Biochemist: One leucine stands out at this site, sitting on a target strand with an isoleucine and a cluster of phenylalanines from the antibody packed against it. The target is bL21, a large ribosomal subunit protein from Pseudomonadota, and the binder is an antibody Fv, numbered sequentially along each chain.

Target: MYAVFVTGGKQYRASPGDQLQVEKLPAAEGDSVEFTDVLMIGEGRNLKVGKPKVAGGKVKAKVLAQGRTDKVSVIKFKRRTTYKRMGTHRQSFTLVEITGITGGPKQGDGAAAE

Starting Fv: VH: QVQLQHSGGGLEQPGGSLRISCAASGFTLRQGYVSWVRQAPGKGLQWVSTIDMRSGEIHYADSVRGRFTVSRDTSKNMVYLQMNSLRVEDTALYYCVKEIFNFFFWGQGTLVTVSS VL: DIQMTQSPATLSVSPGETVTLSCRASQSVDGDLAWYRHKAGQAPMILVSGANMLWSGAPARFSGSGYGTEFTLTITSLQSEDFAVYYCLQYDTLPYTFGQGTKVEVK

Modelled complex:
């Protein structure tokens, strides 16, 4: 089972056990978090697509670590086609592990028959 | 709480064998890299080996190639270092190190002593 | 193998000073550089990875900088626990290689 979800304005695809570097979350290391902005959930050939979000869709994760950088402007220039320098600013990231996905399709299911 | 826990260290004679292990709890070891790093008494840190947990590709330091073997059991969330043909210079505190993106997690280390 | 050269080898300073440690790579490692503090009798403590990503468990007085072949670690207002050996590690290219260390000691 996998989900596509949005957090911090960015889209991620993940399955339980996957580790992701996401935009900073206001959570402590060891905390459980939930992502509810779920665009789709798939399992095998079954797919549940949100319009725009999957109703009842949740992606559960555990916060593994937090970190931040001080020199984003140099990295931005090397990684972009265009850049207007805005000065130096901090950028923060959270490492999470996906622990579960709920609200996915049931076998032979394209509708909420529960 | 995320942890890397070591076991299997101890005393061995030159030419002997020892297996040390690294178990992850609170997270999985099926993605990123796992390295073994050692520190001999009074010395700096020395890289020993790295396994890519996705592809299974393994690299060894020249000083241990042919004598040490890394293996993994992702179903048990473990990485192993099999140390054969041990030498006195292999005496060190051995760490397993999980790396993913720019994040690193270190185990507490396990002591391996090789002496006659 | 990428050779990592740290300078100075030893730095004698007083508490409260600001210090800068250097690490040079024999070829580009992009931003894949980490800094560790190692106090005798303790496991190494990660401070910085990705050249400039400060870990949440690392004191805010530490900052990393650099890209390619030249890297620095800055410690502002040096504390008693900062008298230790500092290592850089490149993890761009296998085999991963450590610098030889910079010892920061009390003047």
């Amino acid at each position: 089972m996998y989900a596509v979800f949005v957090t911090g304005g960015k889209q991620y695809r993940a399955s339980p056990g996957d580790q992701l570097q996401v935009e900073k979350l206001p959570a402590a290391e060891g905390d459980s978090v939930e992502f509810t902005d779920v665009l789709m959930i798939g399992e095998g050939r079954n797919l549940k697509v949100g319009k725009p979000k999957v109703a009842g869709g949740k992606v559960k994760a555990k916060v593994l670590a937090q970190g931040r950088t001080d020199k984003v402007s140099v990295i931005k220039f090397k990684r972009r086609t265009t850049y207007k320098r805005m000065g130096t600013h901090r950028q923060s990231f959270t490492l999470v592990e996906i622990t579960g996905i709920t609200g996915g399709p049931k076998q032979g299911d394209g509708a909420a028959a529960e | 709480q995320v942890q890397l826990q070591h076991s299997g260290g101890g005393l061995e004679q030159p030419g002997g064998s020892l297996r040390i292990s690294c178990a992850a709890s609170g997270f999985t070891l099926r993605q990123g890299y796992v390295s073994w790093v050692r520190q001999a008494p009074g010395k700096g840190l020395q890289w020993v080996s790295t396994i890519d947990m996705r592809s299974g590709e393994i690299h060894y330091a020249d000083s241990v190639r042919g004598r040490f073997t890394v293996s993994r059991d992702t179903s048990k969330n473990m990485v192993y270092l099999q140390m054969n043909s041990l030498r006195v210079e292999d005496t060190a505190l051995y760490y397993c190190v999980k790396e993913i993106f720019n994040f690193f997690f270190w185990g507490q280390g396990t002591l391996v002593t090789v002496s006659s | 193998d990428i050779q990592m050269t740290q300078s100075p080898a030893t730095l004698s300073v007083s508490p409260g000073e600001t210090v800068t440690l250097s690490c040079r790579a024999s070829q580009s490692v992009d931003g894949d550089l980490a800094w560790y503090r190692h106090k005798a009798g303790q496991a190494p403590m990660i401070l910085v990875s990705g050249a400039n990503m400060l870990w949440s468990g690392a004191p805010a007085r530490f900052s990393g900088s650099g890209y390619g072949t030249e890297f620095t670690l800055t410690i502002t207002s040096l504390q008693s626990e900062d008298f230790a050996v500092y290592y850089c590690l490149q993890y761009d290219t296998l085999p991963y290689t450590f610098g030889q260390g910079t010892k920061v000691e009390v003047k």

Structural biologist: That leucine is L95. CDR-H3 covers it, CDR-H1 reaches target Q19, L64 and E97, and CDR-L2 lies along the strand from Q66 to T69. All the structures are computed, and every change in binding is a model's judgment of the interface, with nothing measured.

Biochemist: What does heavy-chain F27G/F105A do?

Structural biologist: Predicted binding is weaker. F27 in CDR-H1 and F105 in CDR-H3 both pack on target L64, and F105 also meets A65 and L95. Removing the rings probably uncovers this hydrophobic patch, but the model cannot place the variant reliably, so its contacts are unknown.

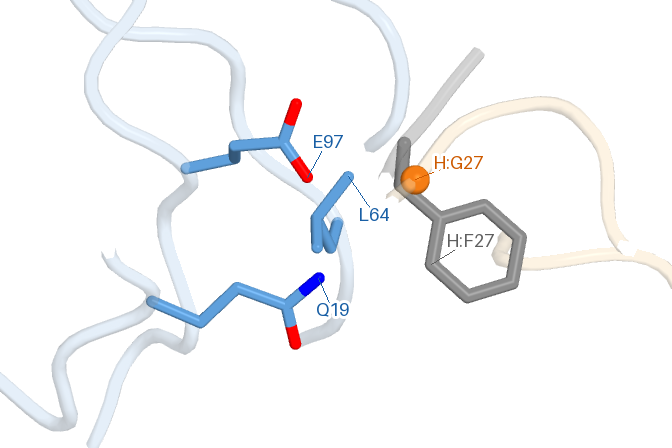
Heavy-chain F27G near target Q19, L64 and E97, with the old side chain gray, the new one orange and target residues blue. The close-ups each come from a single predicted structure, whose polar contacts are dashed; only those that persist from model to model count as bonds in the text.

Biochemist: And heavy-chain G26P/T28P/F105Y?

Structural biologist: A large predicted loss, again with no dependable binding geometry. In the starting design, T28 hydrogen-bonds to target G17, Q19 and E97, using both side chain and backbone. Proline has neither a hydroxyl nor a backbone NH, and it may also distort CDR-H1, though the effects of these mutations cannot be separated.

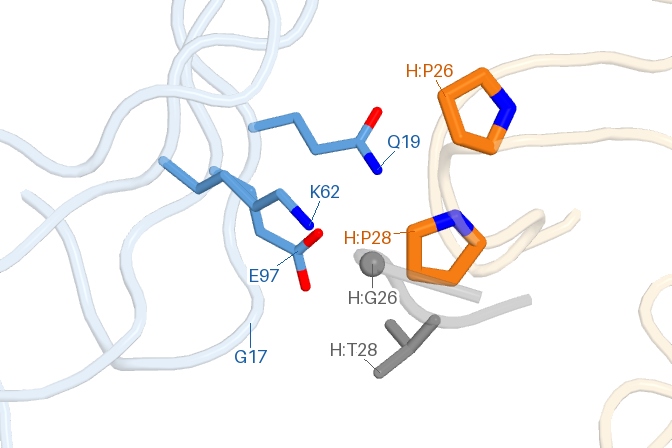
Heavy-chain G26P and T28P with target G17, Q19, K62 and E97.

Biochemist: What about light-chain L54W, in CDR-L2?

Structural biologist: Predicted affinity is much higher, and this becomes the current lead. The backbone hydrogen bond to target R68 remains, and tryptophan adds packing on that residue, plausibly because a broad ring suits arginine's long side chain. Heavy-chain F103 also picks up target G67 and F93, while a few contacts drop away, including its own with Q21.

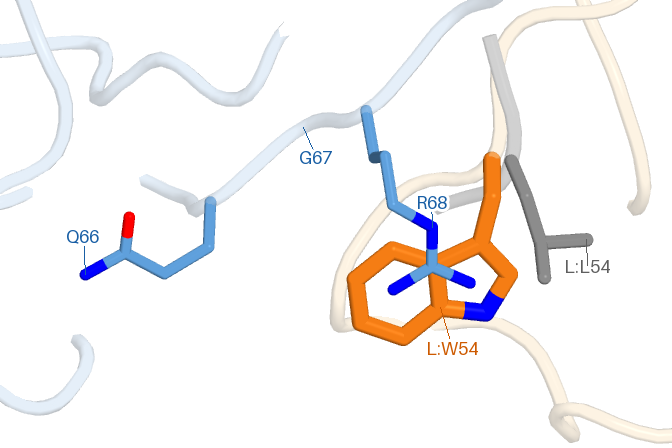
Light-chain L54W beside target Q66, G67 and R68.

Biochemist: Suppose heavy-chain R30K comes with light-chain M53I/W54L.

Structural biologist: Predicted binding is far weaker. Leucine gives up the packing on target R68, and isoleucine trades T69 for G67 while keeping F93. In CDR-H1, R30 hydrogen-bonds to the target P16 backbone and packs on G17, whereas lysine only grazes them. Undoing the tryptophan probably explains part of the loss.

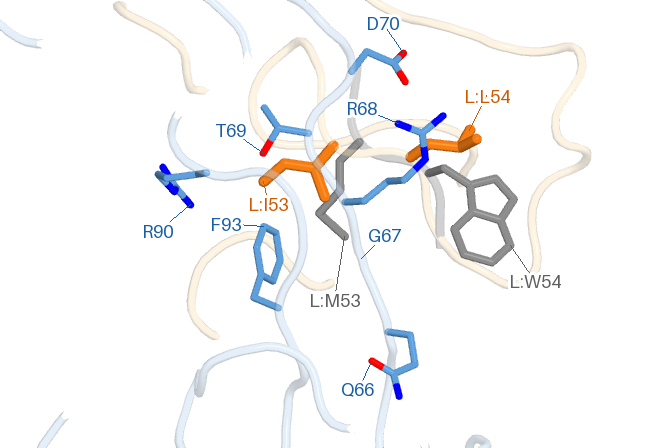
Light-chain M53I and W54L with target G67, R68, T69 and F93.

Biochemist: How does heavy-chain G26Q with light-chain W55Q fare?

Structural biologist: It brings a predicted gain and becomes the current lead, keeping W54. Glutamine 26 adds a side-chain hydrogen bond to target K62 alongside the backbone one. Light-chain residue 55 hardly meets the target in either form, but W54 now packs on Q66 and G67 too. Either mutation could be responsible.

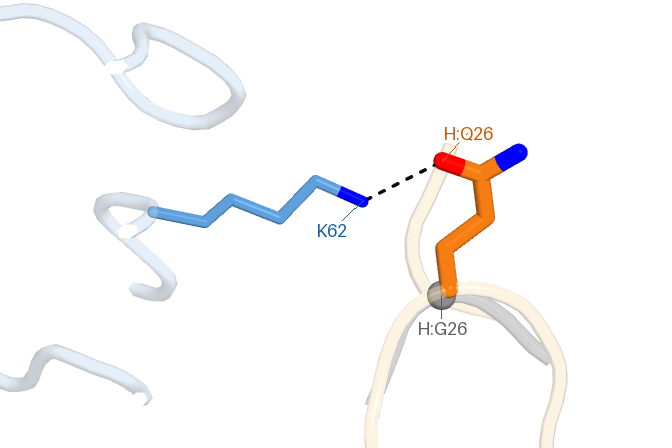
Heavy-chain G26Q beside target K62.

Biochemist: And heavy-chain S55T?

Structural biologist: Predicted affinity is essentially unchanged, so the current lead stays. This CDR-H2 position makes no lasting contact as serine or threonine, which likely leaves the extra methyl group nothing to act on.

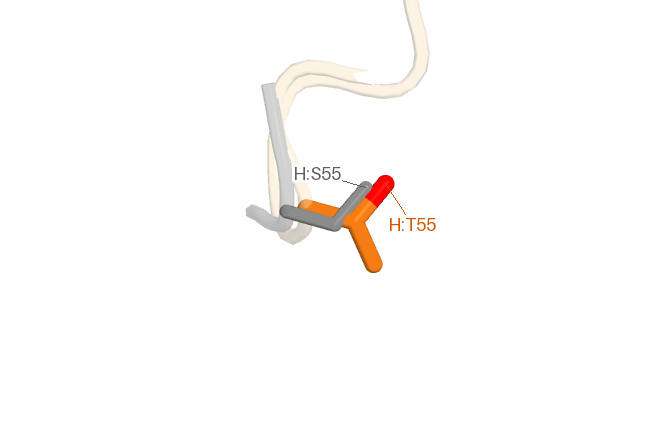
Heavy-chain S55T, with no target residue close enough to be drawn.

Biochemist: What happens with heavy-chain R30G and light-chain Q55L/S56G?

Structural biologist: Predicted affinity is much lower. In the current lead, R30 forms a salt bridge with target D18 besides contacting P16 and G17, and glycine loses all of that. Light-chain G56 keeps the backbone pairing with target Q66 but lacks serine's packing and hydroxyl bond, and W54 loses Q66 and G67. Residue 55 still just brushes Q66. Weakening separate parts of the interface at once may explain the size of the drop.

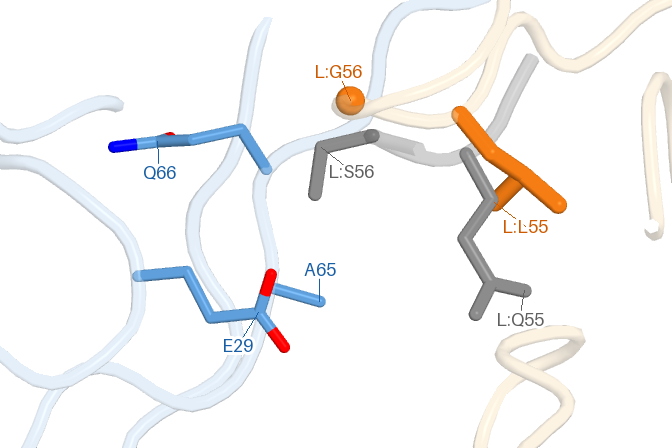
Light-chain Q55L and S56G near target E29, A65 and Q66.

Biochemist: Take heavy-chain Q26A with light-chain S56A.

Structural biologist: That gives a predicted loss. The alanines keep their backbone hydrogen bonds, to target K62 and Q66 respectively, but cannot make the side-chain ones. A56 still packs on Q66, yet W54 again loses Q66 and G67. Serine may help seat its tryptophan neighbour, although it is not changed alone here.

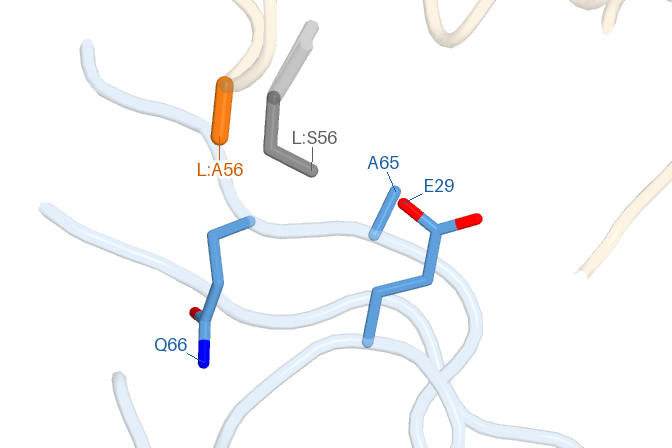
Light-chain S56A near target E29, A65 and Q66.

Biochemist: What does heavy-chain F105A do by itself?

Structural biologist: It lowers predicted affinity. The ring packs on target L95, while alanine makes no steady contact, and heavy-chain I100 loses Q19 as well. Framework residue heavy-chain V2 gains contact with L64, apparently too little to compensate. Position 105 seems to need a side chain that reaches the hydrophobic surface.

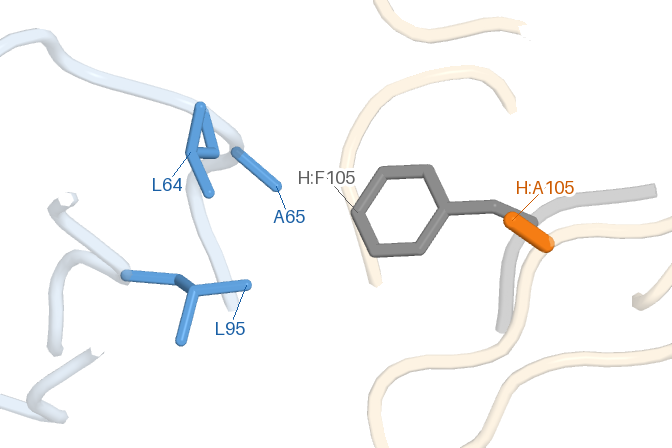
Heavy-chain F105A with target L64, A65 and L95.

Biochemist: And light-chain N52D?

Structural biologist: Predicted binding is about the same, and the mutation is not kept. Either residue only skims target R68, T69 and D70. The new negative charge has both an arginine and an aspartate nearby, but engages neither firmly.

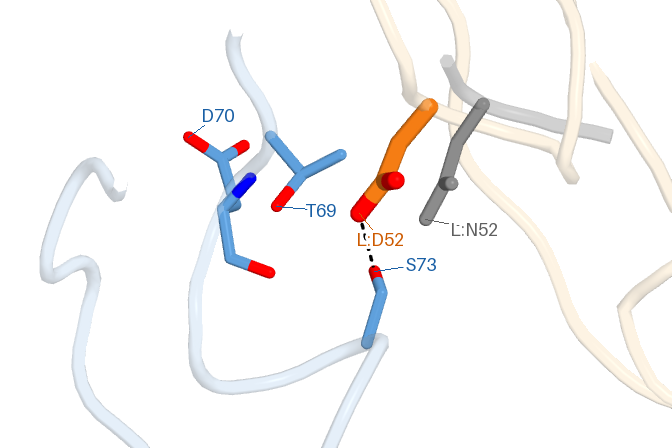
Light-chain N52D near target T69, D70 and S73.

Biochemist: How about heavy-chain R30A/F103L with light-chain S56G?

Structural biologist: The predicted loss is large. A30 loses the contacts with target P16, G17 and D18, and nearby T28 loses its side-chain hydrogen bonds to G17 and E97. L103 keeps A65, F93 and L95 but no longer reaches Q66 or G67. Light-chain G56 retains only its backbone pairing with Q66. With all three contacting loops affected, no single mutation can be blamed.

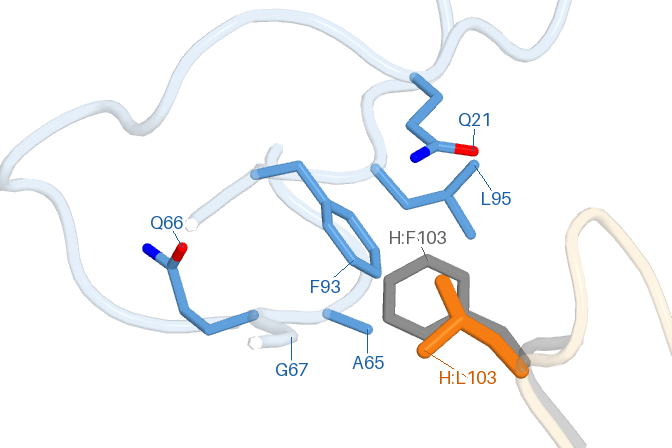
Heavy-chain F103L among target Q21, A65, Q66, G67, F93 and L95.

Biochemist: What comes of heavy-chain E99Q/I100V with light-chain N52D?

Structural biologist: Predicted binding is stronger, and the current lead now carries all three. Heavy-chain residue 99 has no stable contact before or after, and light-chain D52 stays peripheral. V100 keeps target L95 but lets go of Q19, while heavy-chain F103 regains Q21 and F105 regains A65. A smaller side chain or the removed charge may let CDR-H3 settle better. N52D was neutral alone, which points toward the heavy-chain pair without isolating either.

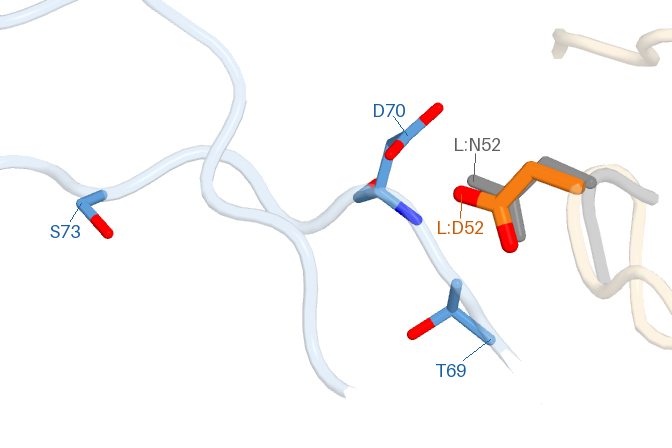
Light-chain N52D with target T69, D70 and S73.

Biochemist: And heavy-chain F27Q/T28S?

Structural biologist: There is no appreciable change in predicted affinity, so the current lead stands. Glutamine still packs on target L64, suggesting that a ring is not required there. S28 keeps the backbone hydrogen bonds to Q19 and E97 but loses threonine's side-chain contacts with E97. Heavy-chain Q26 also loses its side-chain bond to K62. The contacts do not explain why this costs so little, but those side-chain bonds may be dispensable.

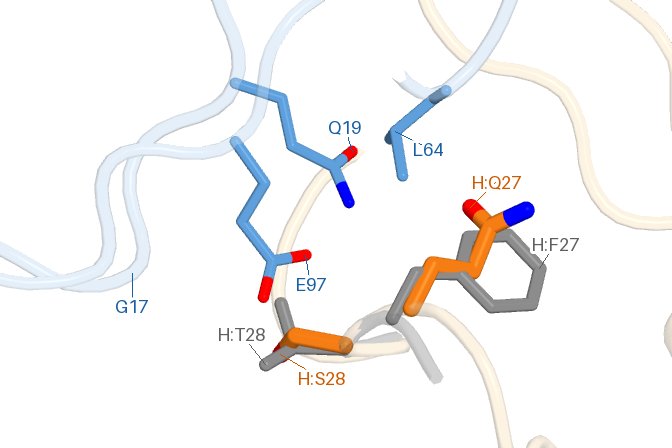
Heavy-chain F27Q and T28S near target G17, Q19, L64 and E97.

Biochemist: What about heavy-chain Q26R with light-chain S56V?

Structural biologist: Predicted affinity is lower. Arginine keeps only the backbone bond to target K62 and brings a like charge near that lysine. Valine packs on Q66 and preserves the backbone pairing, but has no hydroxyl. Light-chain W54 loses Q66 and G67, and M53 loses F93, so a looser CDR-L2 may contribute.

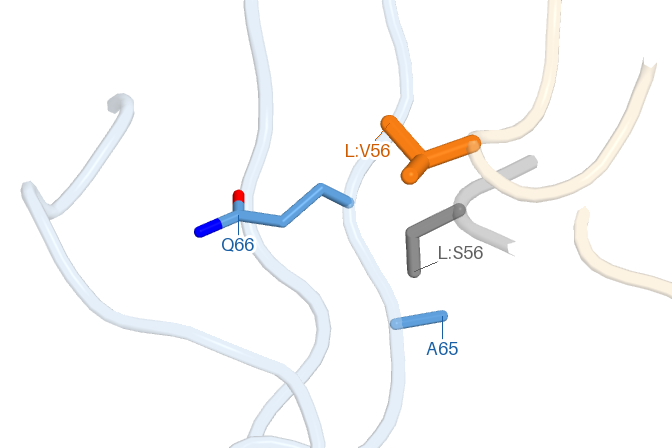
Light-chain S56V beside target A65 and Q66.

Biochemist: What does heavy-chain F103L do alone?

Structural biologist: It makes predicted binding much weaker. Phenylalanine spans target Q21, A65, Q66, G67, F93 and L95, whereas leucine reaches only F93 and L95. Being hydrophobic is apparently insufficient here, and the broad, flat ring seems necessary to bridge these strands. This mutation could also account for much of the loss in the earlier design containing it.

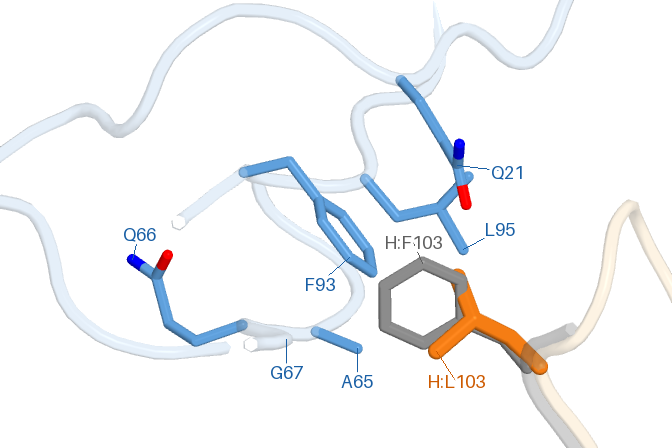
Heavy-chain F103L with target Q21, A65, Q66, G67, F93 and L95.

Biochemist: And heavy-chain F27Y/F105I?

Structural biologist: The result is a predicted loss. Tyrosine preserves the packing on target L64, but isoleucine fails to hold A65 and L95 as F105 does. Position 105 is the likelier cause, given the result for F105A alone.

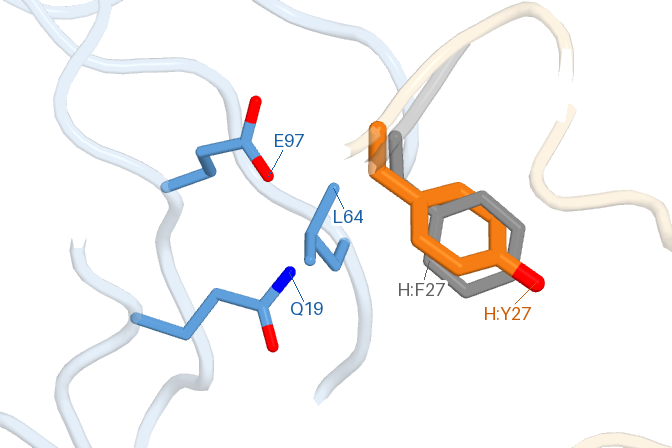
Heavy-chain F27Y near target Q19, L64 and E97.

Biochemist: Which design comes out best overall?

Structural biologist: The one combining heavy-chain G26Q/E99Q/I100V with light-chain N52D/L54W/W55Q. Its predicted binding is far stronger than that of the starting design, and its interface is modelled with confidence.

Final Fv: VH: QVQLQHSGGGLEQPGGSLRISCAASQFTLRQGYVSWVRQAPGKGLQWVSTIDMRSGEIHYADSVRGRFTVSRDTSKNMVYLQMNSLRVEDTALYYCVKQVFNFFFWGQGTLVTVSS VL: DIQMTQSPATLSVSPGETVTLSCRASQSVDGDLAWYRHKAGQAPMILVSGADMWQSGAPARFSGSGYGTEFTLTITSLQSEDFAVYYCLQYDTLPYTFGQGTKVEVK

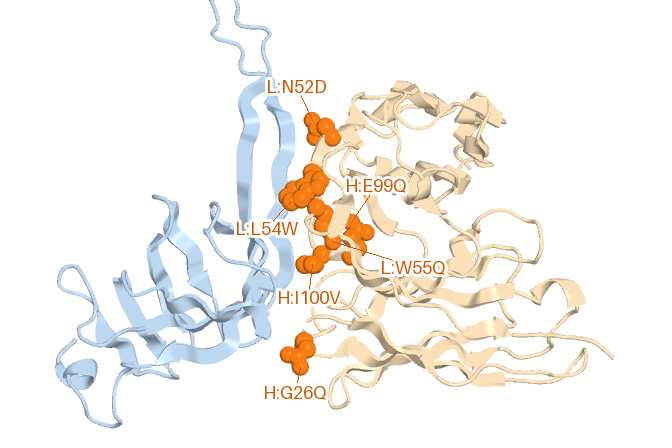
The whole final complex, with the target pale blue, the binder pale orange and side chains that differ from the start as orange spheres.

Biochemist: So what does this target want from a binder?

Structural biologist: The predictions favor aromatic rings lying across its strands. Heavy-chain F103 and F105 cover the surface around target L95, supported by V100 and F101, while light-chain W54 covers Q66 to R68. These three positions, 103, 105 and 54, have the clearest evidence, since each is tested alone.

Around that core, they favor backbone hydrogen bonds from light-chain 54 and 56 to target R68 and Q66, and from heavy-chain 26 and 28 to K62, Q19 and E97. Heavy-chain Q31 and K98 also hydrogen-bond to Q19, though neither is varied. Arginine at heavy-chain 30, serine at light-chain 56 and glutamine at heavy-chain 26 look worth keeping, on evidence from combined mutations only. Heavy-chain 27 can accept a polar side chain that still reaches L64, and heavy-chain 55 and light-chain 52 tolerate conservative changes.

The predictions argue against replacing the core rings with smaller aliphatic side chains and, less directly, against shortening heavy-chain R30, removing the hydroxyl of light-chain S56 or putting prolines into CDR-H1.